Side-chain replacements in a minibinder against a fumarylacetoacetase-like protein

The target was a fumarylacetoacetase-like C-terminal domain-containing protein.

Target sequence: MSNPSEAEVIQLLADAQRAGGKPTVDPAKLAHLNLDAAYRVSLGQQDLFGEKVALYKTAVRTDGSPGVASPIWASRVGQSGPEYVFPAHLDVKGLEFEVGVVLSQDIEGHDDLDEDAIEAAVDHYFLGIEVVGTRLAPTANGEKPSPAQSLADHNSALGYVFGGRYTKGRDVSGMKVTLEIDGKEIDRKPAVPGCGTVLASVVAYAKAQHPGLPLKAGTVITTGALSGCVLLPEGAKGLVVGRLGDEEPVKFTLQ

Starting binder: MSDDDSEEYAQYVLDYLKENPDATKDDLIELINHPKMSNSKLEALYDSGKIPPKHKRFLYWFFI

A model of the two together, with the target as the first chain:
Amino acid sequence: MSNPSEAEVIQLLADAQRAGGKPTVDPAKLAHLNLDAAYRVSLGQQDLFGEKVALYKTAVRTDGSPGVASPIWASRVGQSGPEYVFPAHLDVKGLEFEVGVVLSQDIEGHDDLDEDAIEAAVDHYFLGIEVVGTRLAPTANGEKPSPAQSLADHNSALGYVFGGRYTKGRDVSGMKVTLEIDGKEIDRKPAVPGCGTVLASVVAYAKAQHPGLPLKAGTVITTGALSGCVLLPEGAKGLVVGRLGDEEPVKFTLQ
Amino acid sequence: MSDDDSEEYAQYVLDYLKENPDATKDDLIELINHPKMSNSKLEALYDSGKIPPKHKRFLYWFFI
């Protein structure tokens, strides 16, 4: 069976996006992509929908693959409050509580970049909830997708809810993440940045920057989950309330 | 949560799945969202090959 073209892969993922972002695409159809092709597939979808990028999700794995960024589409972003209802047609699979940054200046990529250099380029930190969903179907054996397969599918990003400013910067030590839906606790874990530190994924991406997702003054980045992906039970609905310690909660309605 | 508590709970989840082959997706989600399941232990459990494939498939690629 021949490999689908990049245009065909873009269309497969776009069809899944149109169907509400459901996990209908066989990841074997993406197995031939390298990271350059994965970026073209990732970014090629948004023009089909007239979407704009509201923020980046950065990530880095421990297997030596480079840091990456994925777009989160502006139509799928909201501000904290019970009045924000996440689009009901989208297939939400999980929630991730995160720290994000807004950049104050452009960041050039070079091998010597470290977290101190990235922090010097931060205007402010904020809290938010990433809304997670994947267009990739699970495999029979539950194999994890490759870095390129994940990147082509926006690293499972579906949407985002912005919370308030976070004044402790990259320090989450001693804090806990809690998540509730309609007052029922669905997560209570220590805050542990998934990539090691709050800024680790931003450093990693800055060193491997893609010109389609440049790090410029004003760029908004969410840096990765503090308590992993909290998987939702089937049909979960209600008022989501996320907290990091005693900080102002992040809220929205899941319908 | 200490690593010992999470290690003990990860073994409890494995034992539960052996004793309950009919466990649903929602049963598994409740088990893994539990406060004693650290994210590092969940990933190790997922990668261990010890979770039956049907239950493993209920867990999407949400570990990045």

Every structure and outcome here came from computation, not from measurements of binding.

The first step put tryptophan in place of the binder's loop residue Pro35 and valine in place of Pro53 in helix 4. The prolines had grazed target Arg188 and Ala140, respectively. It would seem that the pair left predicted affinity about where it was, and it was not kept. Val53 rested on target Asn141, but Trp35 found no steady partner and binder Asn39 lost its hydrogen bonds, so gains and losses may have cancelled.

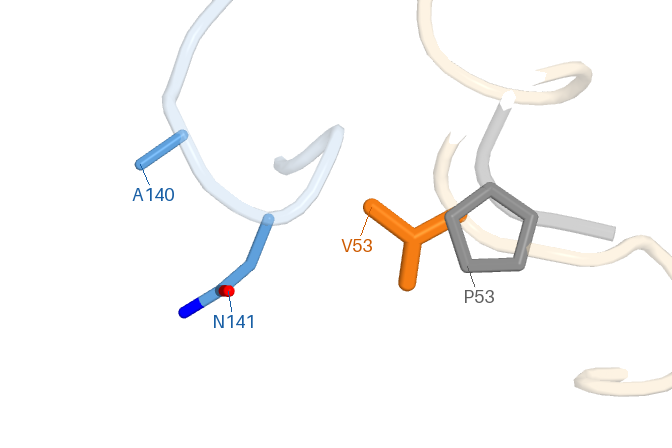
Valine (orange) in place of Pro53 (gray), with target Ala140 and Asn141 in blue. Only one of the repeated predictions is pictured each time, with dashes for its possible hydrogen bonds; the text follows the consensus of the predictions, so the two can differ.

Next came glutamate in place of Ile29, phenylalanine in place of Asn39 and tyrosine in place of Trp61. On the target, Ile29 had touched Leu231, Asn39 had hydrogen-bonded to Lys189 and Ser227, and Trp61 had met Pro138. When these were modeled, the complex was destabilized. No reliable pose emerged, though a charge beside target Leu231 and the removal of a hydrogen-bonding amide were plausible costs.

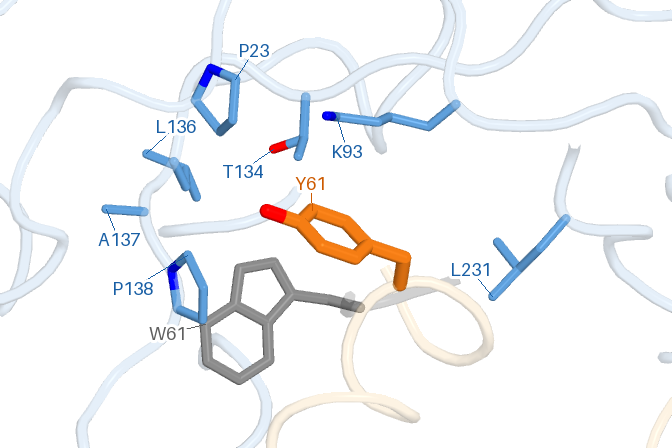
Tyrosine in place of Trp61, with target Lys93, Pro138 and Leu231.

Helix 4 then received leucine in place of Trp61 and glutamate in place of Phe62. The tryptophan had lain against target Pro138, the phenylalanine against target Lys93, Val132, Cys229 and Leu231. With the starting design as the baseline, predicted affinity rose, making this the best design so far. The binder shifted, setting Glu62 against target Pro145 and leaving Leu61 without a steady contact. Binder Phe63 took over the patch vacated by Phe62, so the gain may have come from the new seating.

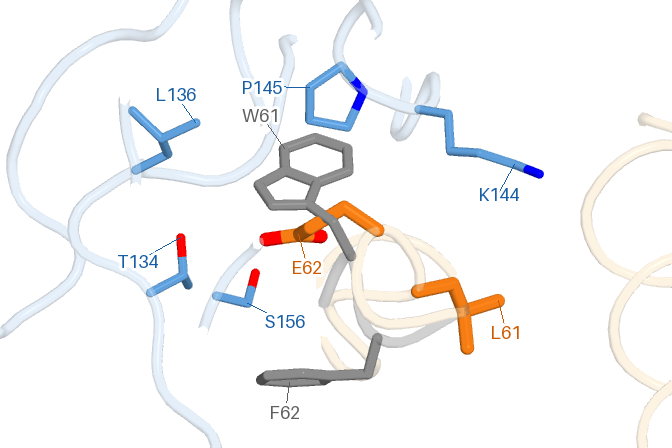
Glutamate in place of Phe62 and leucine in place of Trp61, with the old binder laid onto the new pose near target Lys144 and Pro145.

The following step put leucine in place of Arg57 and asparagine in place of the terminal Ile64. The arginine had touched target Pro138 and bonded to the backbone of Thr139 and Ala140, while the isoleucine had no steady partner. Predicted affinity appeared to end up lower. The pose was uncertain, but leucine's side chain could not have supplied arginine's hydrogen bonds.

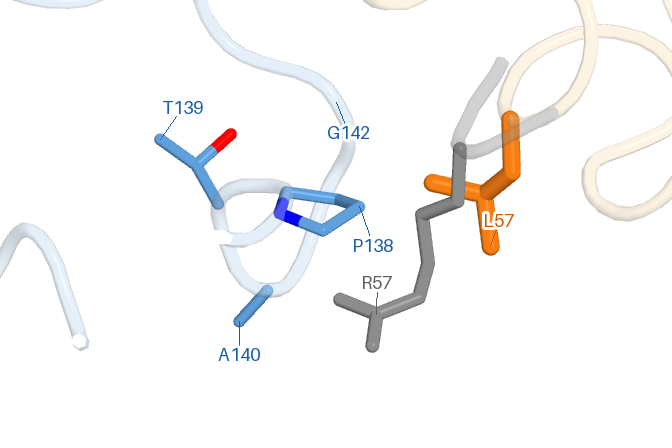
Leucine in place of Arg57, with target Pro138, Thr139 and Ala140.

Tyrosine in place of Pro35 was then paired with asparagine in place of Phe63. The proline had brushed target Arg188 and Lys189, and the phenylalanine had nestled among target residues including Val132, Cys229 and Leu231. When the pair was modeled, the complex was strongly destabilized. No dependable pose was found; a small polar amide was probably a poor substitute for a ring in that largely nonpolar patch.

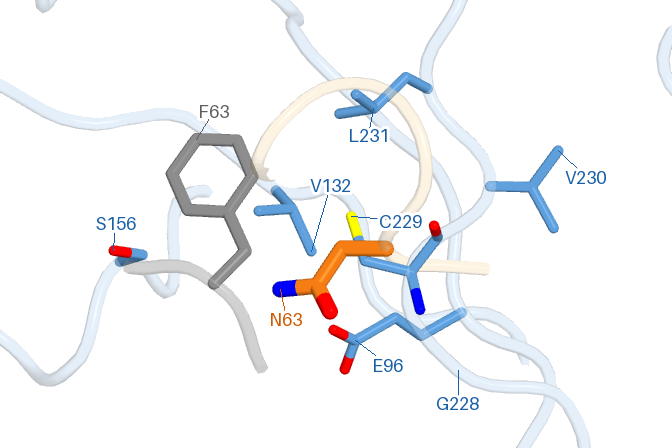
Asparagine in place of Phe63, laid onto the earlier pose, with target Val132, Cys229 and Leu231.

Another step put arginine in place of Leu42 in helix 3, leucine in place of Glu62 and valine in place of Ile64. Only Glu62 had held a steady contact, with target Pro145. Against the best design so far, the set raised predicted affinity and was carried forward. In a shifted pose, Arg42 bonded to the backbone of target Cys229, Leu62 met target Leu231, and Val64 met target Ser156. Binder Asp47 also regained a salt bridge to target Lys144. Together these apparently outweighed placing Arg42 near the positive charge of target Lys189.

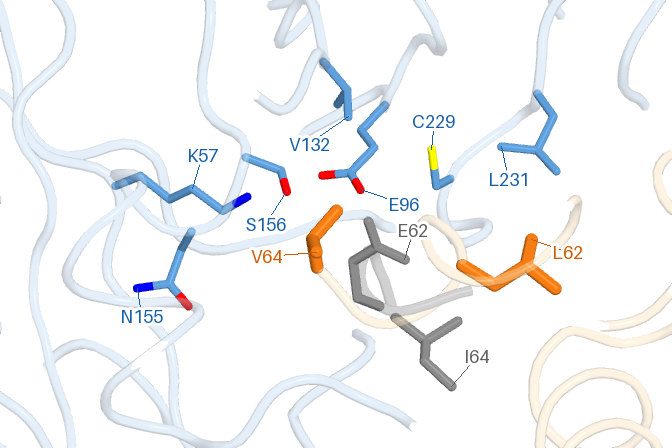
Valine in place of Ile64 and leucine in place of Glu62, with target Ser156, Cys229 and Leu231.

Around the end of helix 2 came glutamate in place of Ile32, aspartate in place of Asn33 and tyrosine in place of His34. Asn33 had bonded through its backbone to target Lys189, which both neighbors grazed, and also to the backbone of target Leu231. It would seem that the trio left predicted affinity far lower. The binder could not be placed with confidence. Aspartate lacks asparagine's side-chain hydrogen-bond donor, which may have broken the link to Leu231.

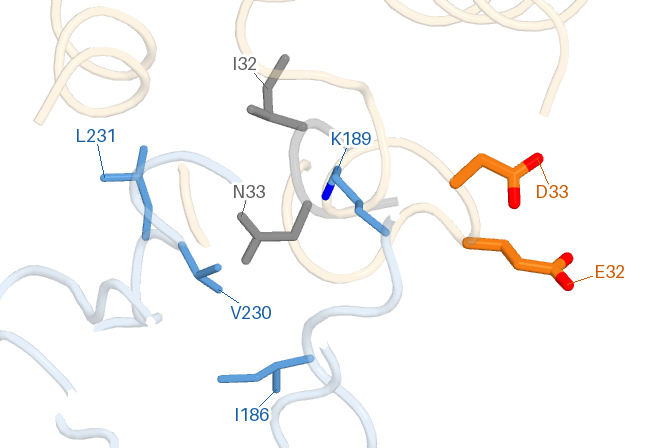
Aspartate in place of Asn33 and glutamate in place of Ile32, laid onto the earlier pose, with target Lys189 and Leu231.

Leucine in place of Ile51, a loop residue with no steady target contact, accompanied tryptophan in place of Tyr60, which had rested on target Thr134 and Pro138. When both were modeled, the complex was destabilized. Yet the larger ring kept those partners and also reached target Leu136, Ala137 and Pro145, so the contacts did not explain the result.

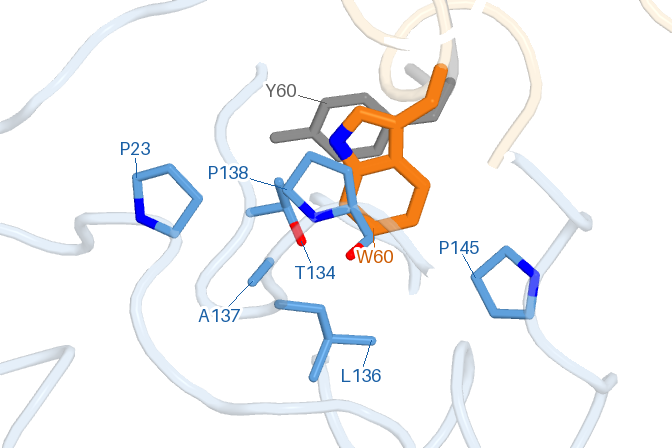
Tryptophan in place of Tyr60, with target Thr134, Leu136, Pro138 and Pro145.

The next step put tyrosine in place of Asn33, the link to target Lys189 and Leu231, and glutamine in place of Met37, which had skimmed the same lysine. Relative to the best design so far, predicted affinity fell sharply. No trustworthy pose remained, perhaps because a bulky ring could not fit where a short amide had approached the target's backbone.

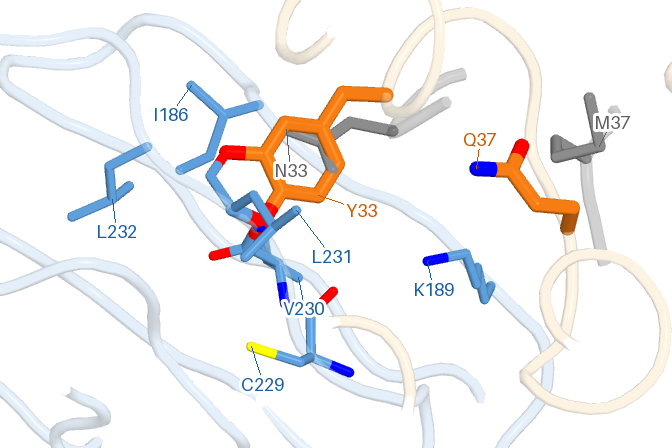
Tyrosine in place of Asn33 and glutamine in place of Met37, with target Lys189 and Leu231.

Then came arginine in place of Lys56, tryptophan in place of Leu61 and isoleucine in place of Val64. On the target, the lysine had touched Gly142, the leucine Lys93, Thr134 and Leu231, and the valine Ser156. Predicted affinity seemed to stay about where it was, and none was kept. Arg56 bonded to the backbone of target Asn141, and Ile64 met target Asn155. Trp61 merely kept leucine's partners, suggesting that its bulk added little.

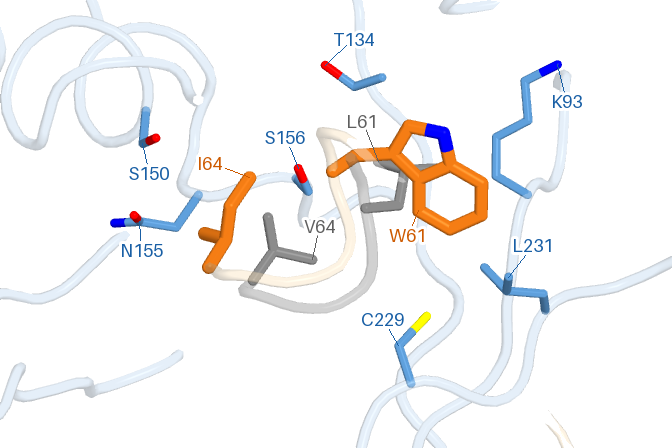
Tryptophan in place of Leu61 and isoleucine in place of Val64, with target Lys93, Asn155 and Leu231.

A related step used only arginine in place of Lys56 and isoleucine in place of Val64, the residues against target Gly142 and Ser156. When these were modeled, the complex was essentially unaffected, and the best design so far stood. Arg56 again bonded to target Asn141, while Ile64 touched target Asn155 and Ser156. Comparison with the previous step suggested that leucine and tryptophan served about equally at binder position 61 in this setting.

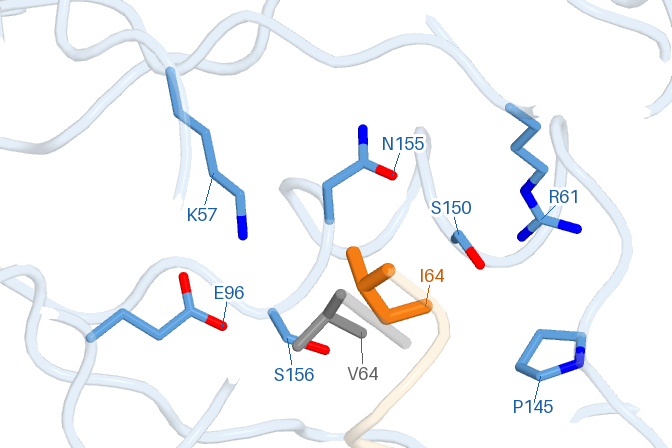
Isoleucine in place of Val64, with target Asn155 and Ser156.

Tryptophan in place of both Tyr60 and Leu61 was next combined with isoleucine in place of Val64. The old residues had together covered target Lys93, Thr134, Pro138, Ser156 and Leu231. With the best design so far as the baseline, predicted affinity dropped steeply. There was no reliable pose to inspect, but adjacent tryptophans may have crowded helix 4 against the target.

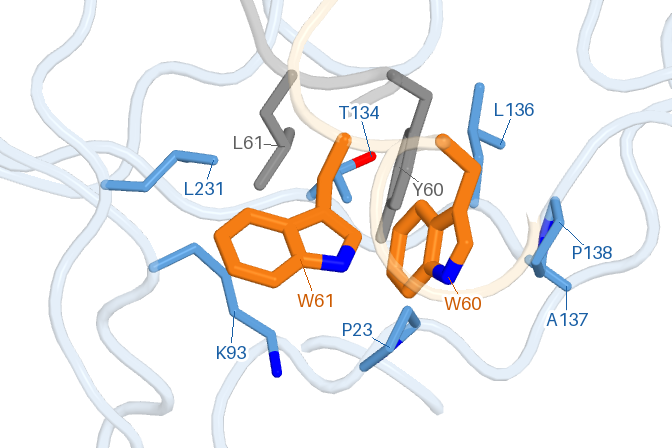
Tryptophan in place of both Leu61 and Tyr60, with target Lys93, Thr134 and Pro138.

The following step put phenylalanine in place of Asp26, threonine in place of Tyr60 and aspartate in place of Phe63. On the target, Asp26 had engaged Pro233 and the backbone of Glu234, Tyr60 had touched Thr134 and Pro138, and Phe63 had lain along Lys144. It would seem that these left predicted affinity much lower. Phe26 lost the hydrogen bond, Thr60 kept only target Pro138, and Asp63 had no steady partner. Stripping aromatic surface from helix 4 probably contributed.

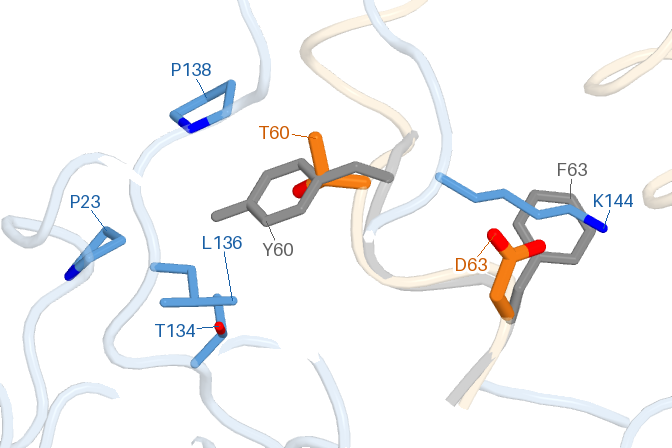
Threonine in place of Tyr60 and aspartate in place of Phe63, with target Thr134, Pro138 and Lys144.

Valine in place of Ile32, which had grazed target Lys189, came with tryptophan in place of Tyr60, the ring on target Thr134 and Pro138. When the pair was modeled, the complex was stabilized, and this became the best design so far. Trp60 spread across target Pro27, Leu136, Ala137, Pro138, Gly142 and Pro145 and bonded to the backbone of Glu143. Val32 made only light contact, and binder Lys25 lost its salt bridge to target Glu234. The indole's broad face and hydrogen-bond donor plausibly suited this loop, but tryptophan had also appeared here in poorer designs, so any benefit seemed to depend on the accompanying replacements.

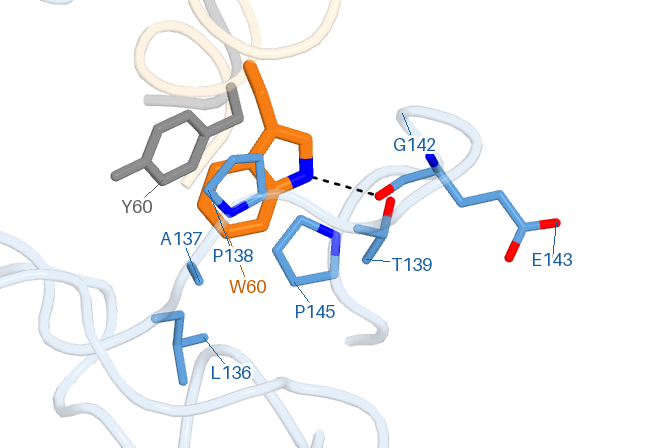
Tryptophan in place of Tyr60, with target Leu136, Pro138, Glu143 and Pro145.

Next were glutamate in place of Asp26, which had bonded to the backbone of target Glu234, and alanine in place of Phe58, which had no steady target contact. Against the best design so far, they lowered predicted affinity. The longer Glu26 only brushed target Pro233 and Glu234, and Ala58 found no partner. The lost bond may have mattered, as may lost packing within the binder.

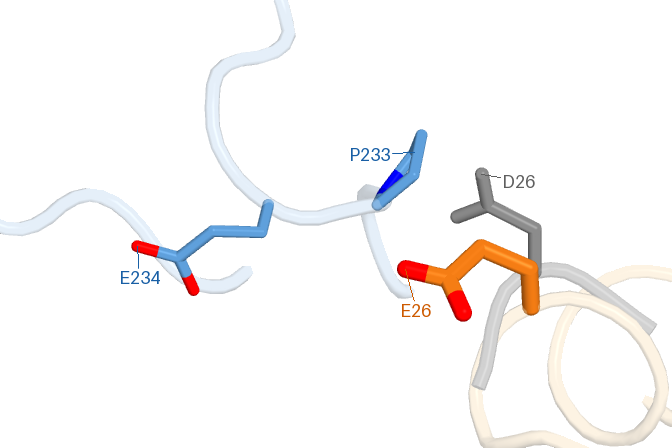
Glutamate in place of Asp26, with target Pro233 and Glu234.

Another step put glutamate in place of Asn33, aspartate in place of Asn39 and histidine in place of Tyr46. On the target, Asn33 had bonded to Lys189 and Leu231, Asn39 had skimmed Ser227 and Gly228, and Tyr46 had bonded to Gly142 and leaned on Lys144. Predicted affinity appeared to end up far lower. The pose was unresolved, but the new acids could not have donated hydrogen bonds to the nearby backbone, and histidine may have lacked tyrosine's reach.

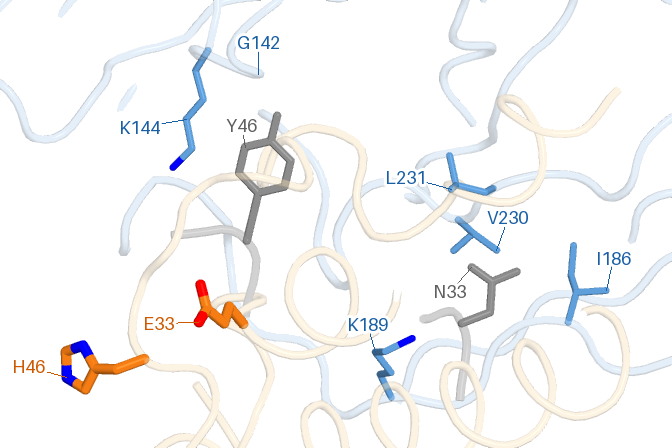
Glutamate in place of Asn33 and histidine in place of Tyr46, laid onto the earlier pose, with target Gly142, Lys144, Lys189 and Leu231.

Tryptophan in place of Asn33, still linked to target Lys189 and Leu231, was paired with valine in place of Arg57, which had rested on target Pro138. When they were modeled, the complex was severely destabilized. No convincing pose emerged. Bulk at position 33 was again a likely cost, and valine, a weaker helix former, may have unsettled helix 4.

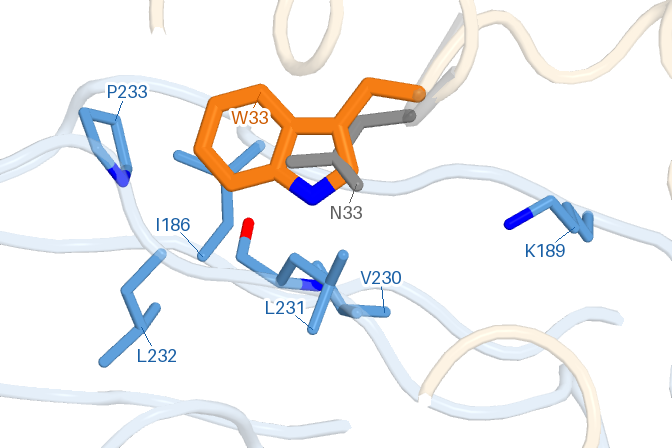
Tryptophan in place of Asn33, with target Lys189, Val230 and Leu231.

Then came asparagine in place of Asp26, which had bonded to target Glu234, and phenylalanine in place of Leu62, which had touched target Leu231. Relative to the best design so far, predicted affinity fell greatly. Both new residues kept those contacts, adding target Pro233 and Cys229 respectively, but binder Trp60 lost its bond to target Glu143. The larger ring may have nudged helix 4, although the contacts hardly explained so large a fall.

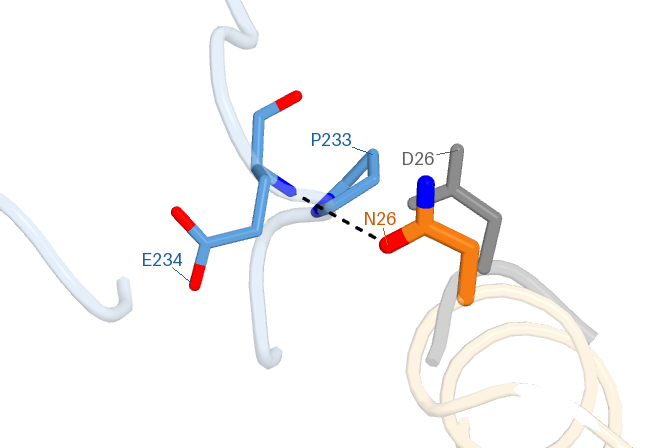
Asparagine in place of Asp26, with target Pro233 and Glu234.

The best design overall differed from the start by Val32, Arg42, Trp60, Leu61, Leu62 and Val64. It was predicted to bind far better than the start, with a confidently modeled interface.

Final binder: MSDDDSEEYAQYVLDYLKENPDATKDDLIELVNHPKMSNSKREALYDSGKIPPKHKRFLWLLFV

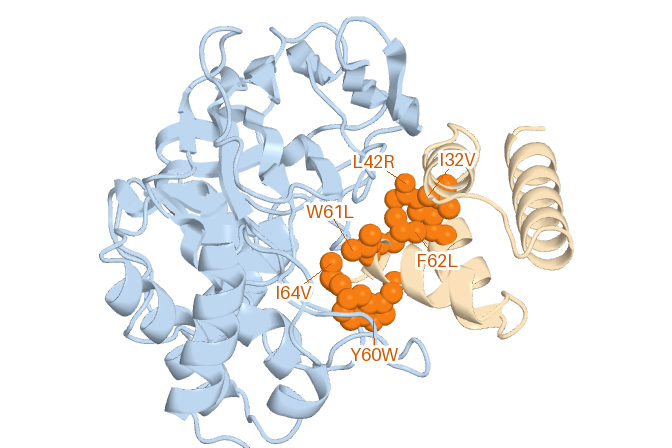
The final complex, with the target pale blue, the binder pale orange and side chains that differ from the start as orange spheres.

The predictions favored a binder that held two stretches of target loop. Along target Cys229 to Glu234, they favored aliphatic side chains, binder Ile29 and Leu62, against target Leu231, with binder Asp26, Asn33 and Arg42 hydrogen-bonding to the target's backbone. Along target Thr134 to Pro145, they favored the binder's aromatic Tyr46, Trp60 and Phe63 and its long Arg57, with its acidic Glu43 and Asp47 paired with target Lys144. Modest nonpolar side chains sufficed at binder positions 61 and 64.

The predictions disfavored designs with acidic or bulky residues at binder position 33, small polar ones at 63, aliphatic ones at 57, replacements of Asp26, or tryptophans at both 60 and 61. Because the replacements came in groups, these preferences remained inferences, and added contact alone did not reliably improve predicted binding.